# Side-chain choices in a minibinder for AP complex subunit sigma

The target is AP complex subunit sigma from Mesangiospermae.

Target sequence: MIHFVLLISRQGKVRLTKWYSPYAQKERTKVVRELSGMILSRGPKLCNFVEWRGFKVVYKRYASLYFCMCVNQDDNELEILEIIHHFVEILDRYFGSVCELDLIFNFHKAYYILDEILIAGELQESSKKAVARLIAAQDALVEAAKEQANSVSYMISQATK

Starting binder sequence: RSKKEKIEALLEAFLLQAKNIIKEVKENLKIFEEFIKIQEENPGPDGSFELHITPAEIIEAGLKKLKKIFKNFISQVKNL

Here is the predicted structure of the unmutated complex.
Amino acid sequence: MIHFVLLISRQGKVRLTKWYSPYAQKERTKVVRELSGMILSRGPKLCNFVEWRGFKVVYKRYASLYFCMCVNQDDNELEILEIIHHFVEILDRYFGSVCELDLIFNFHKAYYILDEILIAGELQESSKKAVARLIAAQDALVEAAKEQANSVSYMISQATK
Amino acid sequence: RSKKEKIEALLEAFLLQAKNIIKEVKENLKIFEEFIKIQEENPGPDGSFELHITPAEIIEAGLKKLKKIFKNFISQVKNL
Repeated sequence: MIHFVLLISRQGKVRLTKWYSPYAQKERTKVVRELSGMILSRGPKLCNFVEWRGFKVVYKRYASLYFCMCVNQDDNELEILEIIHHFVEILDRYFGSVCELDLIFNFHKAYYILDEILIAGELQESSKKAVARLIAAQDALVEAAKEQANSVSYMISQATK
Repeated sequence: RSKKEKIEALLEAFLLQAKNIIKEVKENLKIFEEFIKIQEENPGPDGSFELHITPAEIIEAGLKKLKKIFKNFISQVKNL
């Protein structure tokens, strides 16, 4: 079970939180401060999980963002890393890149995608198929837009020669 | 055909890209207002989210996108 999801910039700014377990507001603030400090201080060659308050925090950096998921100690960290990677792949397809500015600009899509992947902190198998269909539909729209742009570029090139 | 016609075509492509970014900024600011309403409904302890961005940051991100496409346009003109 995923208890919460946290996205933190390299500078320590929180960009997304989703809470699947009950945390009072005072506790949420403390959790974010402690985990931000702990994760940001770790060297790049350390493993992608840490023990924290009897939980396991699985994290991975993509560009300028740390993607963090808090799980139970008996949860498989490799499965959680796969969920993180899947979330990043979908974000990359929707935004074109996964960077802090895209997350700020498209914040609502990030929450929408996360809610399609996780319900009550659990990975959804039906959501994998639904997300795959959304990616396929988005890929068709992106390819159509690329073909239009390429067509314009081709027309310009032919007009010059 | 002429260098002028090439530049005009590149300019038209740039202006379309800029118009689309501005439209997205307006849409995302409206959606931000809707997310504020959802957050104010106080969703309880489970499945809740917290907004960590501001309207000013959304606008700033849009302006940085505009700056990027402008730099790309200038590079394309220089390569003619």

All structures and binding outcomes described here come from computation, and none has been measured.

## The surface around target Phe107 and the binder's N-terminus

Round 1 mutates isoleucine 58 to valine in the binder's second helix, where the isoleucine rests against target Phe107. Predicted affinity is lower, so the starting design remains the baseline. The mutant cannot be placed reliably on the target. Valine is one carbon shorter and may leave a gap beside the aromatic ring.

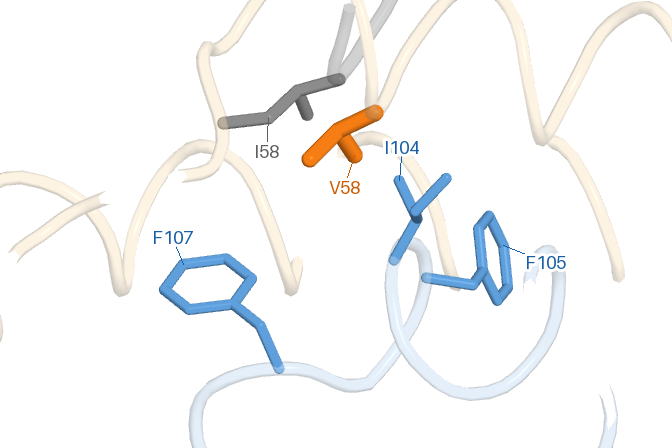
Isoleucine 58 to valine, with the old side chain in gray, the new one in orange, and target Ile104, Phe105 and Phe107 in blue. Dashes in these pictures mark polar contacts in a single prediction; the text follows the consensus of the predictions, so the two can differ.

Round 2 changes isoleucine 53 to alanine, at a binder loop position that touches target Ile104 and Phe107. The modelled interaction gets weaker, and the mutation is dropped. No dependable bound structure emerges, but a lone methyl group probably cannot cover the nonpolar surface that isoleucine buries.

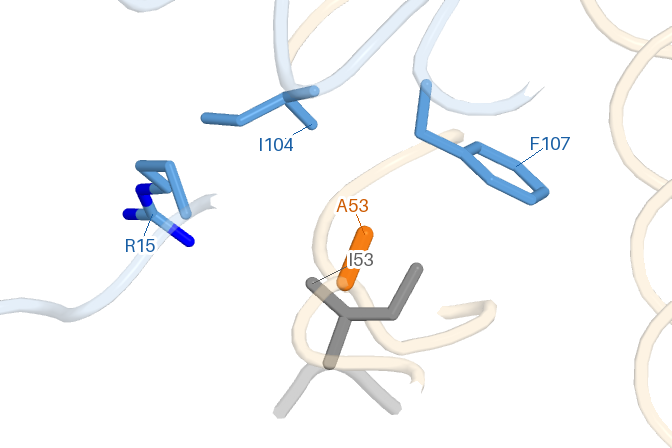
Isoleucine 53 to alanine, beside target Arg15, Ile104 and Phe107.

At the binder's N-terminus, round 3 takes arginine 1 to phenylalanine. The arginine only grazes target Ala159. Predicted binding is essentially unchanged, and the baseline stays. The new ring lies against target Gln158, but a contact at a potentially mobile chain end may be worth little.

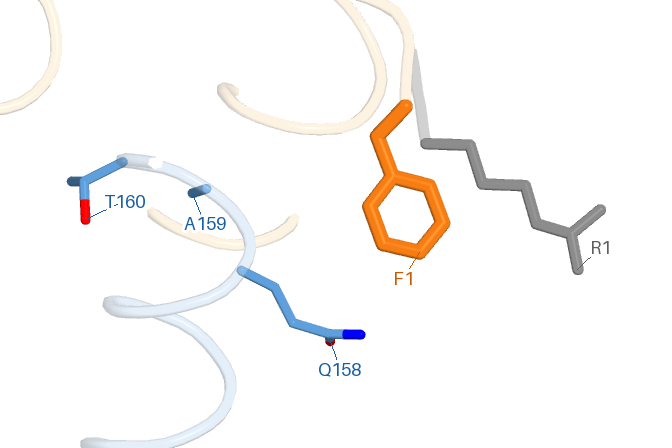
Arginine 1 to phenylalanine, near target Gln158, Ala159 and Thr160.

Round 4 mutates phenylalanine 35 to leucine in the binder's first helix, where the ring meets target Phe107, His108 and Tyr111. The mutant comes out far behind in the prediction and is discarded. Its position on the target is uncertain. Leucine is still hydrophobic, which suggests that this aromatic cluster needs the size or flat face of a ring.

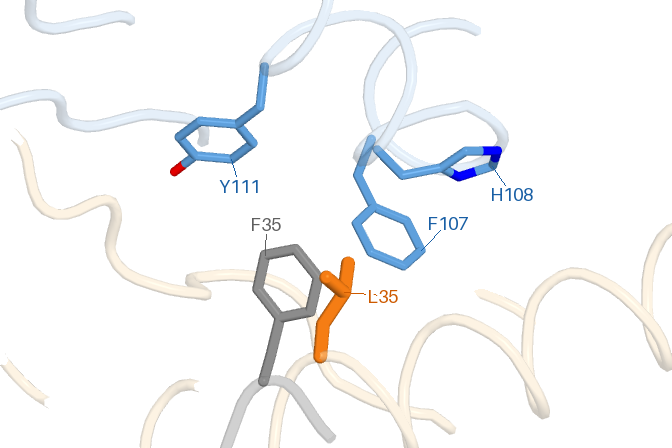
Phenylalanine 35 to leucine, with target Phe107, His108 and Tyr111.

## From the loops around the binder's strand to its second helix

Round 5 changes aspartate 46 to alanine in the loop before the binder's strand. The aspartate brushes target Trp19, Ser21 and Pro22. Predicted binding is improved, and Ala46 enters the baseline. The alanine has no persistent target contact, although binder Arg1 now meets target Gln158 and binder Leu80 meets target Thr160. Removing a charge without a clear partner may help, but the local contacts do not explain the gain.

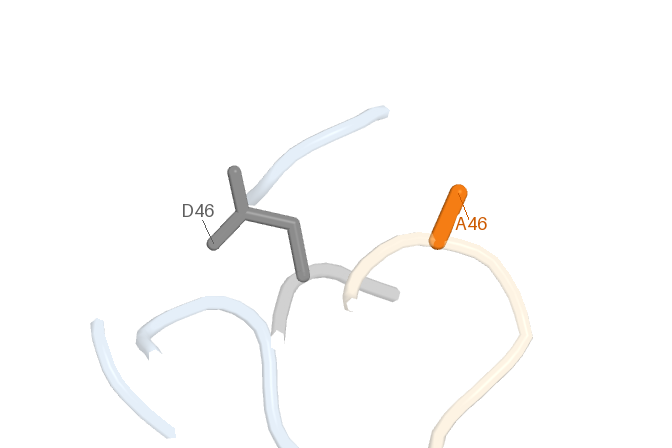
Aspartate 46 to alanine, with the old binder overlaid on the new pose and no target residue close enough to draw.

In round 6, the mutation is glutamate 57 to aspartate, shortening a side chain in the binder's second helix that forms a salt bridge with target Arg15. The predicted effect is negative, so Glu57 stays. Aspartate keeps the bridge, but among other shifts binder Arg1 and Lys6 lose their contacts with the target's C-terminal helix. Perhaps the shorter side chain reaches its partner only by displacing the binder.

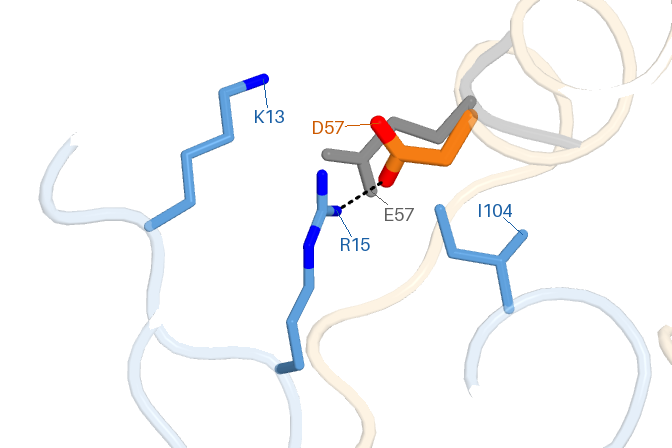
Glutamate 57 to aspartate, near target Lys13, Arg15 and Ile104, with the old binder overlaid on the new pose.

Round 7 takes leucine 51 to phenylalanine in the loop after the binder's strand, where the leucine leans on target Phe107. Predicted affinity is much lower, and the baseline keeps Leu51. The model finds no trustworthy arrangement for the complex, possibly because the rigid ring fits poorly in space that suits leucine.

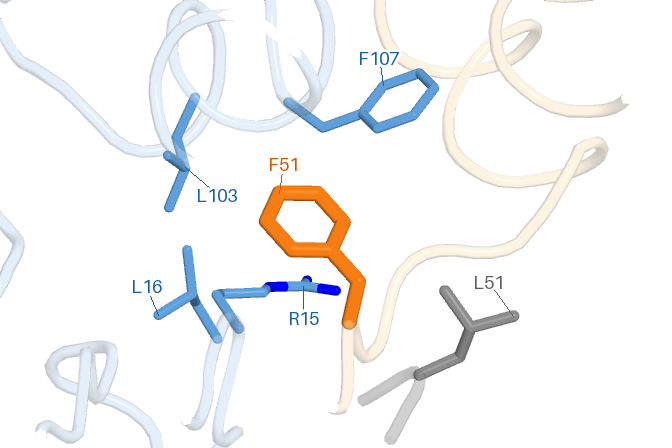
Leucine 51 to phenylalanine, among target Arg15, Leu16, Leu103 and Phe107.

## The target's paired phenylalanines and the strand around Thr17

Round 8 mutates valine 25 to isoleucine in the binder's first helix, at a contact with target Phe105. The modelled interaction gets stronger, and Ile25 is carried forward. It keeps that contact, and binder Ile58 now reaches the same ring, while binder His52 leaves target Arg15 and Leu16. The extra carbon plausibly tightens the packing of both helices around target Phe105.

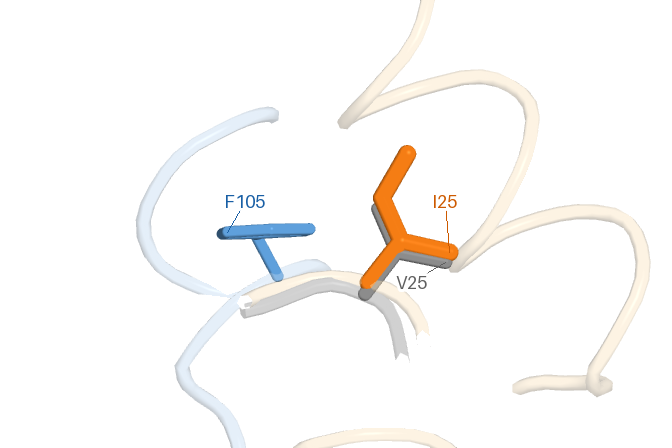
Valine 25 to isoleucine, next to target Phe105.

Round 9 applies leucine 51 to phenylalanine to this new baseline, in which the leucine still touches target Phe107. Predicted binding is sharply reduced, and the mutation is rejected again. This time the ring is seen against target Phe107 and Tyr111, but binder Ile58 loses target Phe105 and binder Lys6 loses target Ala159. Both attempts suggest that a ring here disturbs the wider fit.

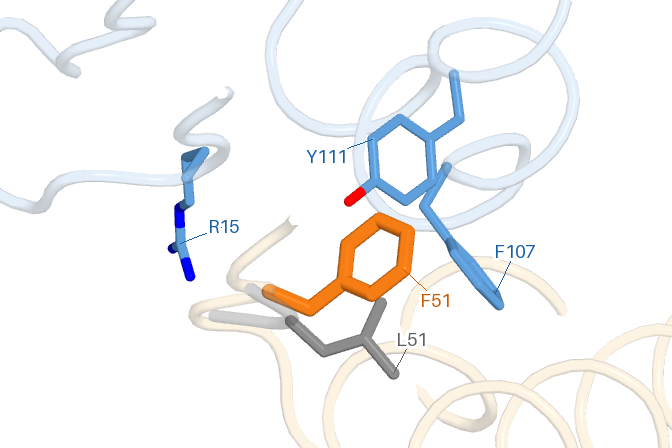
Leucine 51 to phenylalanine, with target Arg15, Phe107 and Tyr111.

Round 10 changes histidine 52 to asparagine in the same binder loop. The histidine touches target Val14 and Thr17 and hydrogen-bonds to the latter. Predicted affinity is about level, so His52 remains. Asparagine preserves the Val14 contact and the hydrogen bond, suggesting that a smaller polar group can do the same job.

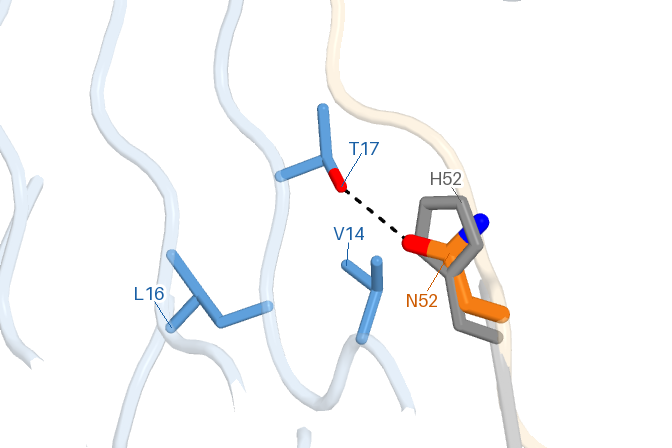
Histidine 52 to asparagine, alongside target Val14, Leu16 and Thr17.

In the binder's second helix, round 11 takes glycine 62 to leucine. The glycine makes only glancing contact with target Phe105. The predicted effect is strongly negative, and Gly62 is retained. No reliable complex is available to inspect, but leucine may fill space that the target ring or the neighbouring binder helix needs.

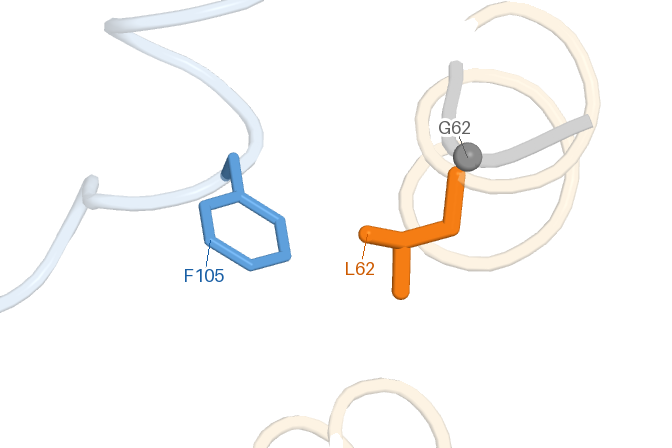
Glycine 62 to leucine, beside target Phe105.

Round 12 mutates phenylalanine 32 to serine, where the binder's first helix contacts target Phe107. Predicted binding is about the same, leaving the baseline as it is. Serine still touches that ring, and binder Ile31 now does too. This neighbour may compensate for the lost bulk.

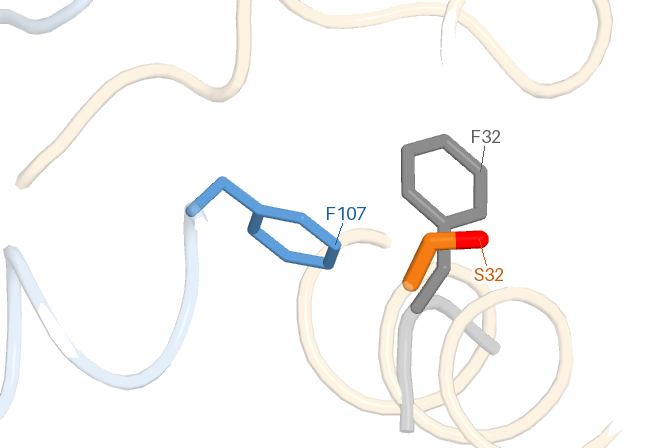
Phenylalanine 32 to serine, beside target Phe107.

Round 13 changes glutamate 50 to arginine, just after the binder's strand. The glutamate forms a salt bridge with target Arg28 and a hydrogen bond with target Gln25, while its backbone bonds to target Thr17 and Tyr111. The variant comes out behind in the prediction and is set aside. Arginine keeps the Gln25 and Tyr111 bonds but loses Thr17 and Arg28. Placing a positive charge near another is a likely cause.

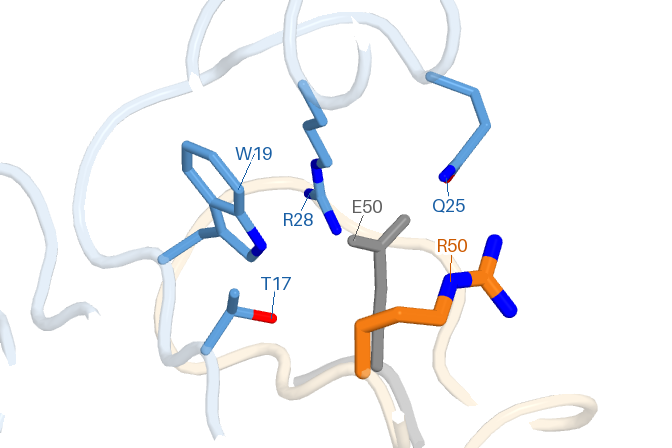
Glutamate 50 to arginine, with target Thr17, Trp19, Gln25 and Arg28.

## Around target Asp102, Arg28 and the C-terminal helix

Round 14 takes lysine 65 to tyrosine in the binder's second helix, where the lysine lies against target Phe105. Predicted affinity is higher, and Tyr65 joins the baseline. It touches target Leu101 as well as Phe105 and hydrogen-bonds to target Asp102, although binder His52 loses its bond to target Thr17. A ring tipped with a hydroxyl seems well suited to a nonpolar patch with an acidic edge.

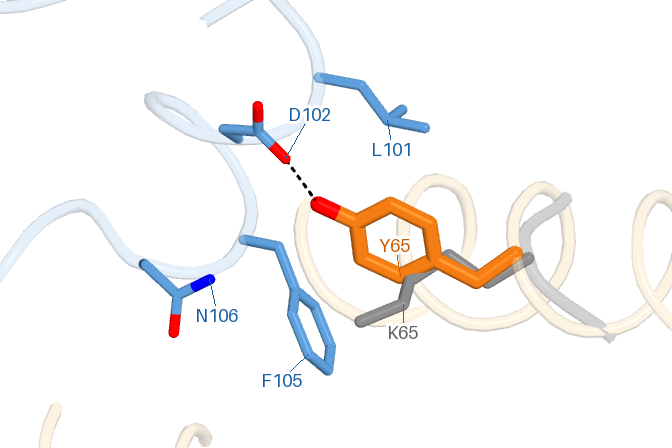
Lysine 65 to tyrosine, with target Leu101, Asp102, Phe105 and Asn106.

Round 15 mutates proline 45 to lysine in the loop before the binder's strand. The proline touches target Pro22, and its backbone hydrogen-bonds to target Arg28. The mutant comes out ahead in the prediction and becomes the baseline. Lys45 keeps the backbone bond, binder Gly44 gains a main-chain hydrogen bond with target Tyr23, and binder Ala46 meets target Ser21. The benefit may come from freeing the loop of proline's constraint, since the lysine side chain finds no partner.

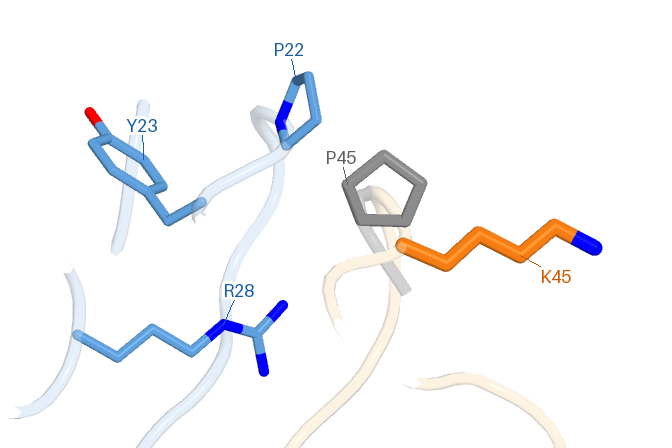
Proline 45 to lysine, near target Pro22, Tyr23 and Arg28.

Round 16 changes leucine 10 to aspartate in the binder's first helix, where the leucine contacts target Ile156 and Ala159. The predicted effect is roughly neutral, and Leu10 stays. Aspartate makes no lasting contact, and binder Lys6, Ala13 and Gln17 also lose contacts with the target's C-terminal helix. That patch apparently contributes little.

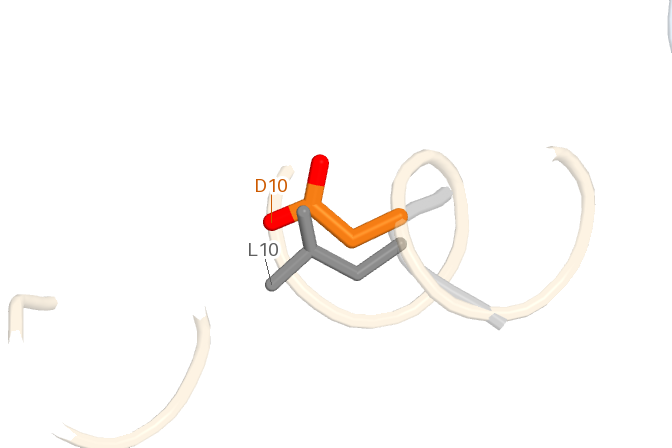
Leucine 10 to aspartate, with the old binder overlaid on the new pose and no target residue close enough to draw.

## The interface as a whole

The best design is the baseline from round 15, which carries Ile25, Lys45, Ala46 and Tyr65. Its predicted binding is much improved over the start, and its interface is modelled with confidence.

Final binder sequence: RSKKEKIEALLEAFLLQAKNIIKEIKENLKIFEEFIKIQEENPGKAGSFELHITPAEIIEAGLKYLKKIFKNFISQVKNL

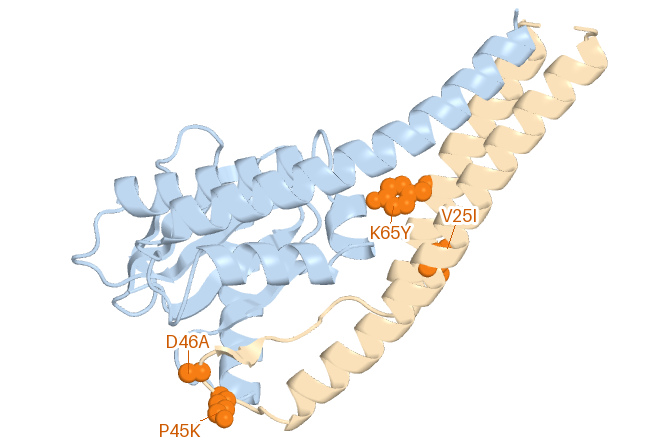
The whole final complex, with the target in pale blue, the binder in pale orange and side chains that differ from the start as orange spheres.

The predictions favor closely fitted hydrophobic side chains around target Phe105, Phe107 and Tyr111. On the binder, that means an aromatic ring at position 35, leucine at 51, and isoleucines at 25, 53 and 58. Tyrosine at 65 extends this packing while bonding to target Asp102. Among polar contacts, they favor binder glutamates at 57, facing target Arg15, and at 50, near target Gln25 and Arg28. Binder Gly47 and Ser48 pair with the backbone of target Trp19, and the preceding loop fares better in the model with Lys45 and Ala46.

The changes to avoid, according to the predictions, are smaller side chains at binder positions 35, 53, 57 and 58, extra bulk at 51 or 62, and a positive charge at 50. Binder positions 1, 10, 32 and 52 each tolerate the one substitution tried, so a visible contact does not by itself show that a side chain matters to predicted affinity.